The target is an acetyltransferase from Reinekea blandensis, of a group that includes N-acetylases of ribosomal proteins.

Target sequence: MTDSEKMTKNHAPTLCKLSTTDYPALFDFEQSNKNWFEQWVPPRPDSYQHYDSFCTQCDRLRAEMRDGRAGYFLGYLGDSLVGRFNLTTLQEGTADVGYRIGQAFTGRGLAFPFASLLVDEARTLGLKTLTASALKENIASSKTLQRLGFVQQNTVPEIVHINKKAMTLLAYQRSL

Starting minibinder: MSEEEFERILEYIAENGIKELQEEIVSHMDDDDAERLLEMMRESGDVSPEDIKEFGRYYRWALRT

The predicted pose of the binder on its target:
């Protein structure tokens, strides 16, 4: 194996299915990014606040994957956990896309390459349609979805509250 | 969550609507609790079908991203 091949593999974005060996790093990821995420999504429930209950929740996610109802992936750059990338509500060739990127990795253009890998996973599963939602006020998220080929749906926008502030939740869709 | 807690939440939603309460409700629920609340709203008849659908979309987006 050449030095170039080793360097390329070490720096390439990867998605890995959630496994039990990820739990300590994922728990630390959720704890360290809690305030960052809560700007744009509601807080995680109490089960995320303690390691034992967090592991039980992760076990349930892995069971959903075994049952073919979801895909839960972790994004890595080398050994660094960058974010969570999910296909949920797998039904009749459709899934919903969701992801979170840790604060230390924002602003680097990483959402697009990792979410592109998630779209590739959806193709491998034989899915035909992907849906997603994003806050209008979170411009980076909306731009990433558009770059991934999602089209904003012509539906009545939903008003939601994040930290008691009214925001607009937009719906997106793409074909595979 | 207990059955009594779910019933209090449902009564509160029926009286006040759900749209401004979504964040508070979801922050105290796991997936099972949220799905149970959705089922109770459908069964009660006290919450509009549109509000039930909007809460389901909000919940899935918020908890599964």
């Amino acid at each position: 194996m050449t030095d170039s091949e080793k360097m390329t593999k070490n720096h390439a974005p990867t998605l890995c299915k959630l496994s039990t060996t990820d739990y300590p790093a994922l728990f630390d990821f959720e704890q360290s990014n809690k305030n960052w995420f809560e700007q744009w999504v509601p807080p995680r429930p109490d089960s995320y606040q303690h390691y034992d209950s967090f592991c039980t929740q992760c076990d349930r996610l892995r069971a959903e994957m075994r049952d073919g109802r979801a895909g839960y992936f972790l994004g890595y750059l080398g050994d660094s956990l960058v974010g969570r990338f999910n296909l949920t509500t797998l039904q009749e060739g459709t899934a919903d896309v969701g992801y979170r990127i840790g604060q230390a990795f924002t602003g680097r253009g990483l959402a697009f390459p990792f979410a592109s890998l998630l779209v590739d996973e959806a193709r491998t599963l034989g899915l035909k349609t992907l849906t997603a939602s994003a806050l209008k006020e979170n411009i980076a998220s909306s731009k990433t979805l558009q770059r991934l080929g999602f089209v904003q749906q012509n539906t009545v926008p939903e008003i939601v509250h994040i930290n008691k502030k009214a925001m607009t939740l937009l719906a997106y869709q793409r074909s595979l | 969550m207990s059955e009594e807690e779910f019933e209090r939440i449902l009564e509160y939603i029926a009286e006040n609507g759900i749209k401004e309460l979504q964040e508070e409700i979801v922050s105290h629920m796991d997936d099972d609790d949220a799905e149970r609340l959705l089922e109770m709203m459908r069964e009660s008849g006290d919450v509009s079908p549109e509000d039930i659908k909007e809460f389901g979309r909000y919940y899935r987006w918020a908890l599964r991203t």

All structures and binding outcomes here are computed predictions, and none has been measured.

## Mutant 1: D32E

Problem: Classify D32E as predicted to enhance, reduce or leave unchanged the binder's affinity.

Solution: Neutral, as predicted. Binder D32, in helix 3, forms a salt bridge with target R60. Glutamate keeps the charge on a longer arm, but the mutant has no reliable pose, so the bridge's fate is uncertain. The starting design remains the running best.

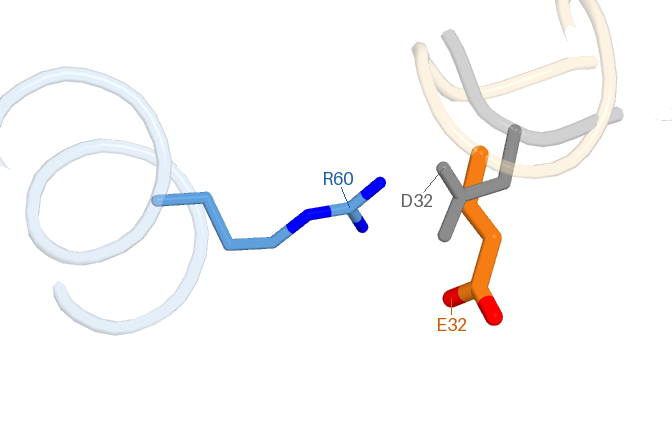
D32E beside target R60, with the old side chain gray, the new one orange and target residues blue. Here and below, any dashes link polar atoms that lie close in one sampled model; the description keeps to bonds found in a majority of the models.

## Mutant 2: E54K

Problem: Is E54K a predicted improvement over the running best?

Solution: No, it's on par. Binder E54, in helix 4, rests against the similarly charged target E158. Lysine removes that repulsion and keeps the contact, but forms no salt bridge, which may be why little changes. The edit is dropped.

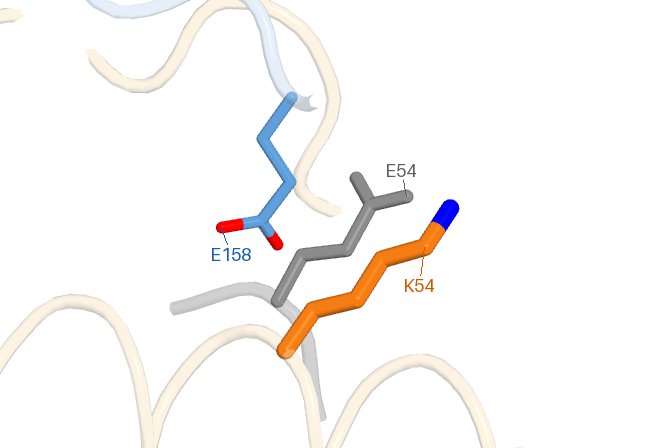
E54K with target E158.

## Mutant 3: S27R

Problem: True or false: S27R is expected to cost the binder some of its binding.

Solution: False; the predicted gain is large. Binder S27, in helix 2, lies against target P43. Arginine keeps that contact and reaches target E38 for a salt bridge, despite the positive K34 nearby. Binder Y58 also gains a hydrogen bond to the backbone of target H161, so the benefit may come partly from how the whole binder settles. This becomes the running best.

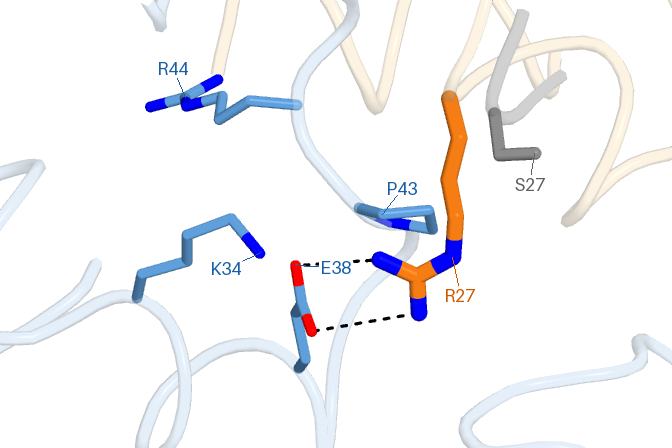
S27R among target K34, E38, P43 and R44.

## Mutant 4: E20S, R57Y and A62E

Problem: Do E20S, R57Y and A62E together raise, lower or preserve predicted affinity?

Solution: They lower it sharply. In the running best, binder E20 touches target H161, binder R57 bonds with target S133 and E158, and binder A62 makes a backbone hydrogen bond to target R44. The mutant cannot be placed with confidence. Losing arginine's charge or crowding alanine's small site could hurt, but no single edit can be blamed. All are discarded.

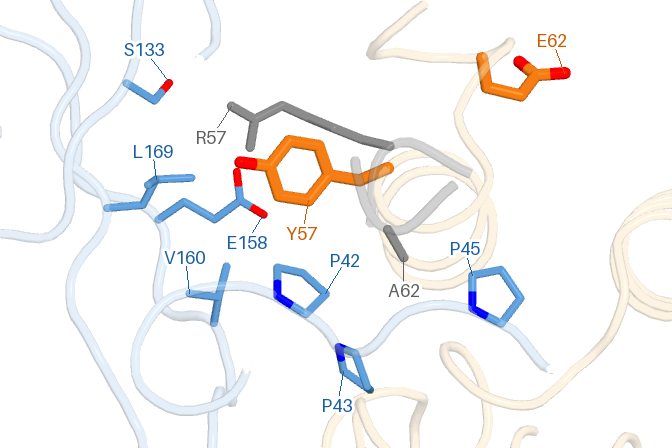
A62E and R57Y, laid onto the earlier design's pose, with target P42, P43, P45, S133, E158, V160 and L169.

## Mutant 5: E54K

Problem: With S27R in place, does E54K improve predicted binding?

Solution: No, it's a step backward. Binder E54 now only grazes target E158. Lysine sits closer, again without a salt bridge, while binder V26 loses contact with target P45. These changes do not clearly explain the decline. E54 stays.

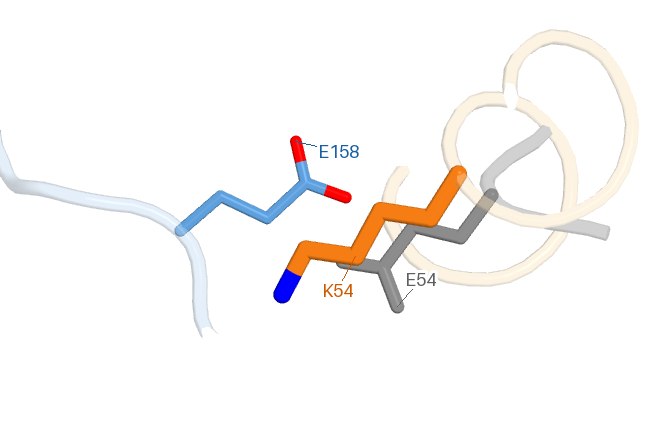
E54K next to target E158.

## Mutant 6: R64F

Problem: True or false: R64F would weaken modelled binding.

Solution: True, predicted binding is lost. Binder R64, at the end of helix 4, lies against target L61 and E64 and forms a salt bridge with the latter. Phenylalanine keeps only L61. A wholly nonpolar ring probably serves the leucine but offers the glutamate little. The edit is set aside.

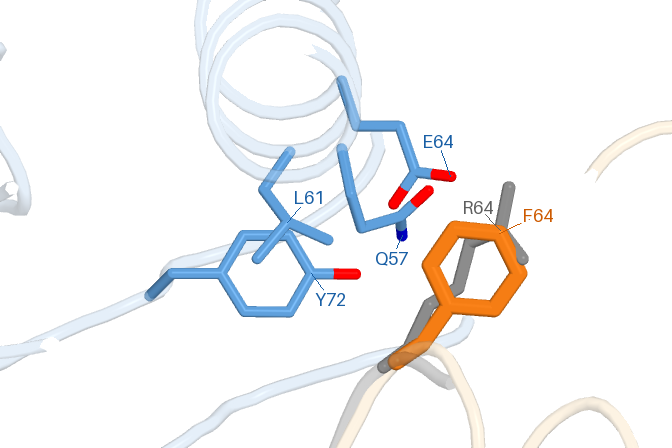
R64F with target Q57, L61, E64 and Y72.

## Mutant 7: Y58Q

Problem: Classify Y58Q by its predicted effect on affinity.

Solution: Strongly affinity-reducing in the model. Binder Y58, in helix 4, leans on target P42 and hydrogen bonds to the backbone of target H161. With glutamine, no dependable pose emerges. Aromatic rings pack well against proline, and a flexible amide probably cannot replace that surface. Y58 is retained.

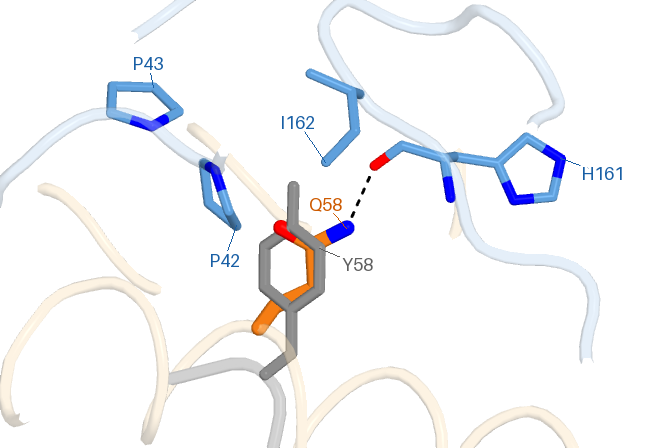
Y58Q with target P42, P43, H161 and I162.

## Mutant 8: R64K

Problem: Is R64K expected to bind better than the running best?

Solution: Yes, a predicted improvement. Like arginine, lysine touches target L61 and forms the salt bridge with target E64, and it also reaches target Y72. Its slimmer tip may fit this site better. Elsewhere, binder H28 gains a hydrogen bond to target D46, while binder E20 and E23 give up contacts around target H161 to N163. R64K joins the running best.

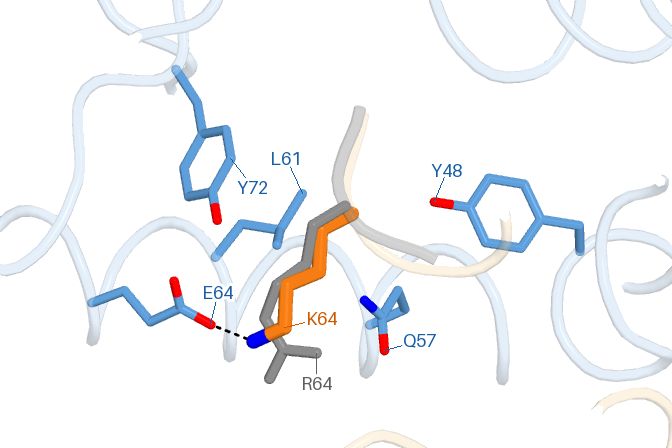
R64K among target Y48, Q57, L61, E64 and Y72.

## Mutant 9: D30E, E54K and T65S

Problem: True or false: combining D30E, E54K and T65S costs predicted binding.

Solution: True, and the predicted loss is large. Binder loop residue 30 trades its salt bridge with target R60 for contacts with target P45 and S47. Binder residue 54 gives up hydrogen bonds to target H161 and rests on E158. Binder S65 keeps threonine's backbone bonds to target R44 and R100. The binder shifts, and its Y58 leaves target P42. That displacement may explain the loss, though the edits cannot be separated. None is kept.

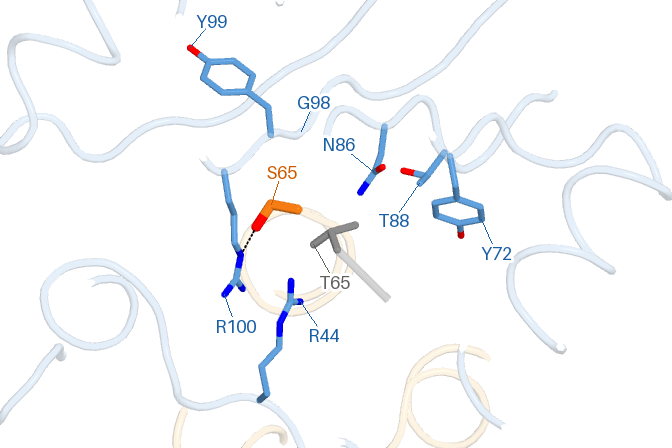
T65S with target R44, Y72, N86, T88, G98, Y99 and R100.

## Mutant 10: Q22Y, D32E and L63Y

Problem: Are Q22Y, D32E and L63Y together predicted to enhance affinity, reduce it or be neutral?

Solution: Affinity-enhancing, by prediction. Binder Q22, in helix 2, scarcely meets target H161, whereas tyrosine covers target P42 and P43 and hydrogen bonds to the P43 backbone. Binder residue 32 loses its salt bridge with target R60, but binder E35 takes over. Binder Y63 preserves leucine's packing on target P45 and backbone bonds to Y48 and Q57. The new ring on the prolines is a plausible contributor, but is not tested alone. All three edits carry forward.

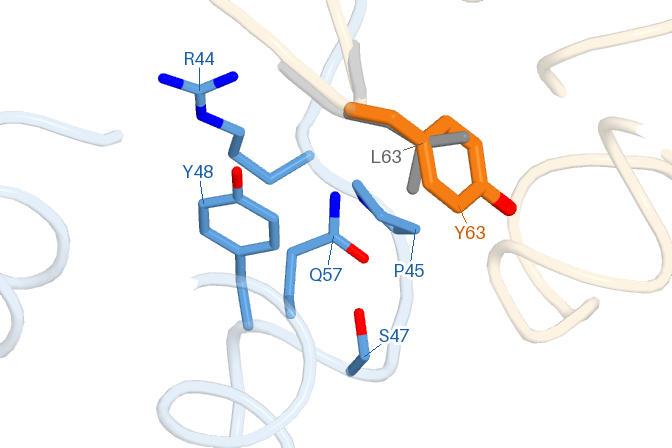
L63Y with target R44, P45, S47, Y48 and Q57.

## Mutant 11: R27S

Problem: Does the reversal R27S improve on the running best in predicted binding?

Solution: No, it's on par. By now binder R27 has no salt bridge with target E38. Serine loses the packing on target P43 but keeps a backbone-to-backbone hydrogen bond with target D46, which needs no particular side chain. Arginine's earlier advantage seems to depend on the surrounding design. R27 stays.

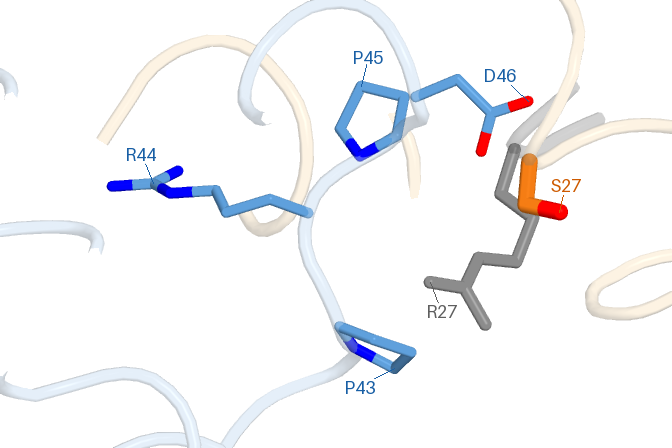
R27S with target P43, R44, P45 and D46.

## Mutant 12: E32H

Problem: True or false: E32H would sacrifice some computed binding.

Solution: False; predicted binding is retained. Binder E32 only brushes target R60, as does histidine. With binder E35 supplying the salt bridge, the charge at position 32 appears dispensable. The running best is unchanged.

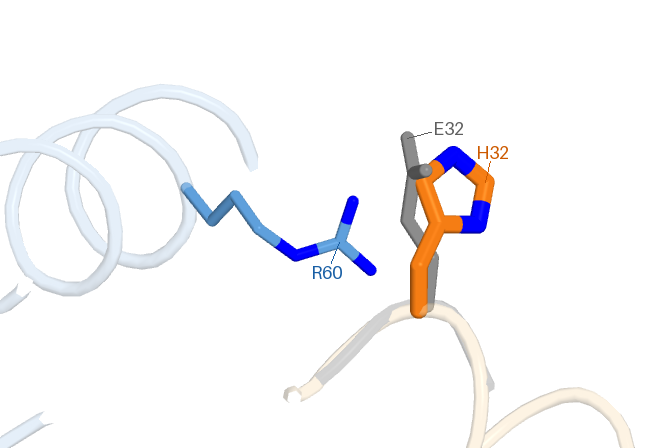
E32H near target R60.

## Mutant 13: K64Y

Problem: Classify the predicted effect of K64Y as enhancing, reducing or neutral.

Solution: Predicted to enhance affinity. Binder K64 has its salt bridge with target E64 but now sits near the positive target R60. Tyrosine gives up the bridge and the target Y72 contact, removes the repulsion, and lies against both target L61 and E64. Phenylalanine missed E64, so tyrosine's polar hydroxyl may suit this mixed surface, though the backgrounds differ. Binder E24 also gains a salt bridge with target K164. This is the new running best.

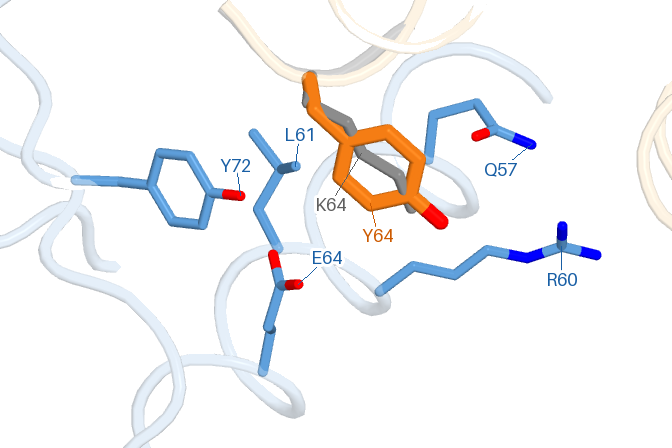
K64Y among target Q57, R60, L61, E64 and Y72.

## Mutant 14: E20P

Problem: Is E20P an improvement in modelled binding?

Solution: No, it's about level. Binder E20, early in helix 2, hydrogen bonds to target H161, while proline makes no lasting contact. The bond seems to add little, and proline is often tolerated near the start of a helix. The edit is not adopted.

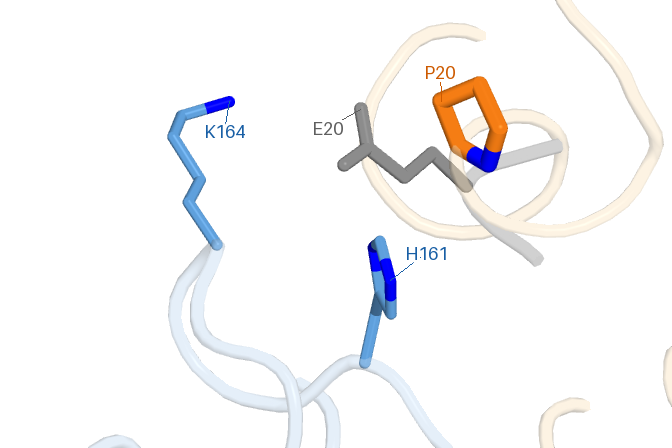
E20P with target H161 and K164.

## Mutant 15: T65S

Problem: True or false: T65S alone is expected to weaken binding.

Solution: False; predicted binding holds. The binder's terminal residue makes backbone hydrogen bonds to target R44 and R100 with either side chain, so threonine's extra methyl appears unimportant. This suggests that T65S alone does not account for the loss in mutant 9. T65 stays.

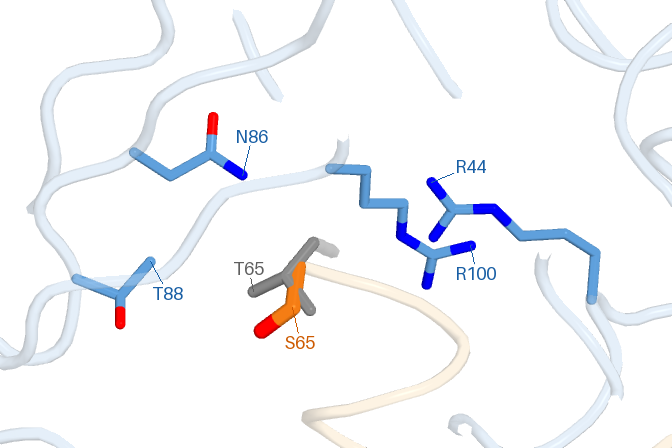
T65S with target R44, N86, T88 and R100.

## What this target wants from a binder

The overall best is mutant 13, which differs from the start by Q22Y, S27R, D32E, L63Y and R64Y. Its predicted binding is far better, and its modelled interface is confident.

Final sequence: MSEEEFERILEYIAENGIKELYEEIVRHMDDEDAERLLEMMRESGDVSPEDIKEFGRYYRWAYYT

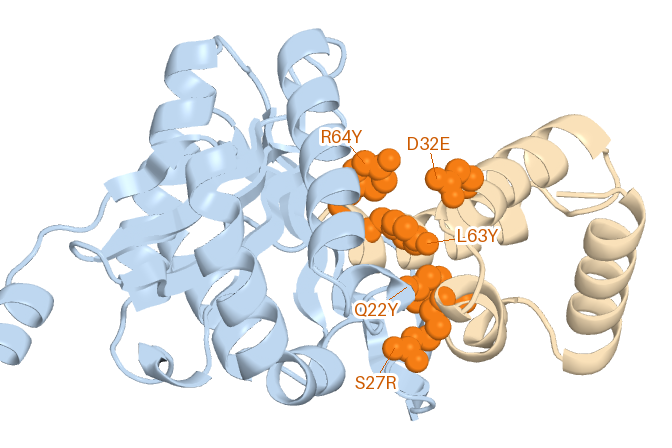
The whole final complex, with the target pale blue, the binder pale orange and side chains that differ from the start as orange spheres.

The predictions favor aromatic rings along the target's proline-rich loop, P42 to P45, supplied by binder Y22, Y58, W61 and Y63. Only Y58 is tested alone. At binder position 64, they favor a side chain that meets both target L61 and E64, with tyrosine ahead of lysine and arginine.

The favored design also pairs charges, binder E24 with target K164, binder E35 with target R60, and binder R57 with target E158, and its last residues hydrogen bond through their backbone to target R44, Y48 and R100. Arginine at binder position 27 helps early but later matches serine, while positions 20, 32 and 65 tolerate the single edits tried.

The predictions argue against glutamine at binder position 58, phenylalanine at 64 and lysine at 54, which never helps despite the acidic target E158 beside it. They also disfavor combining E20S, R57Y and A62E, or D30E, E54K and T65S.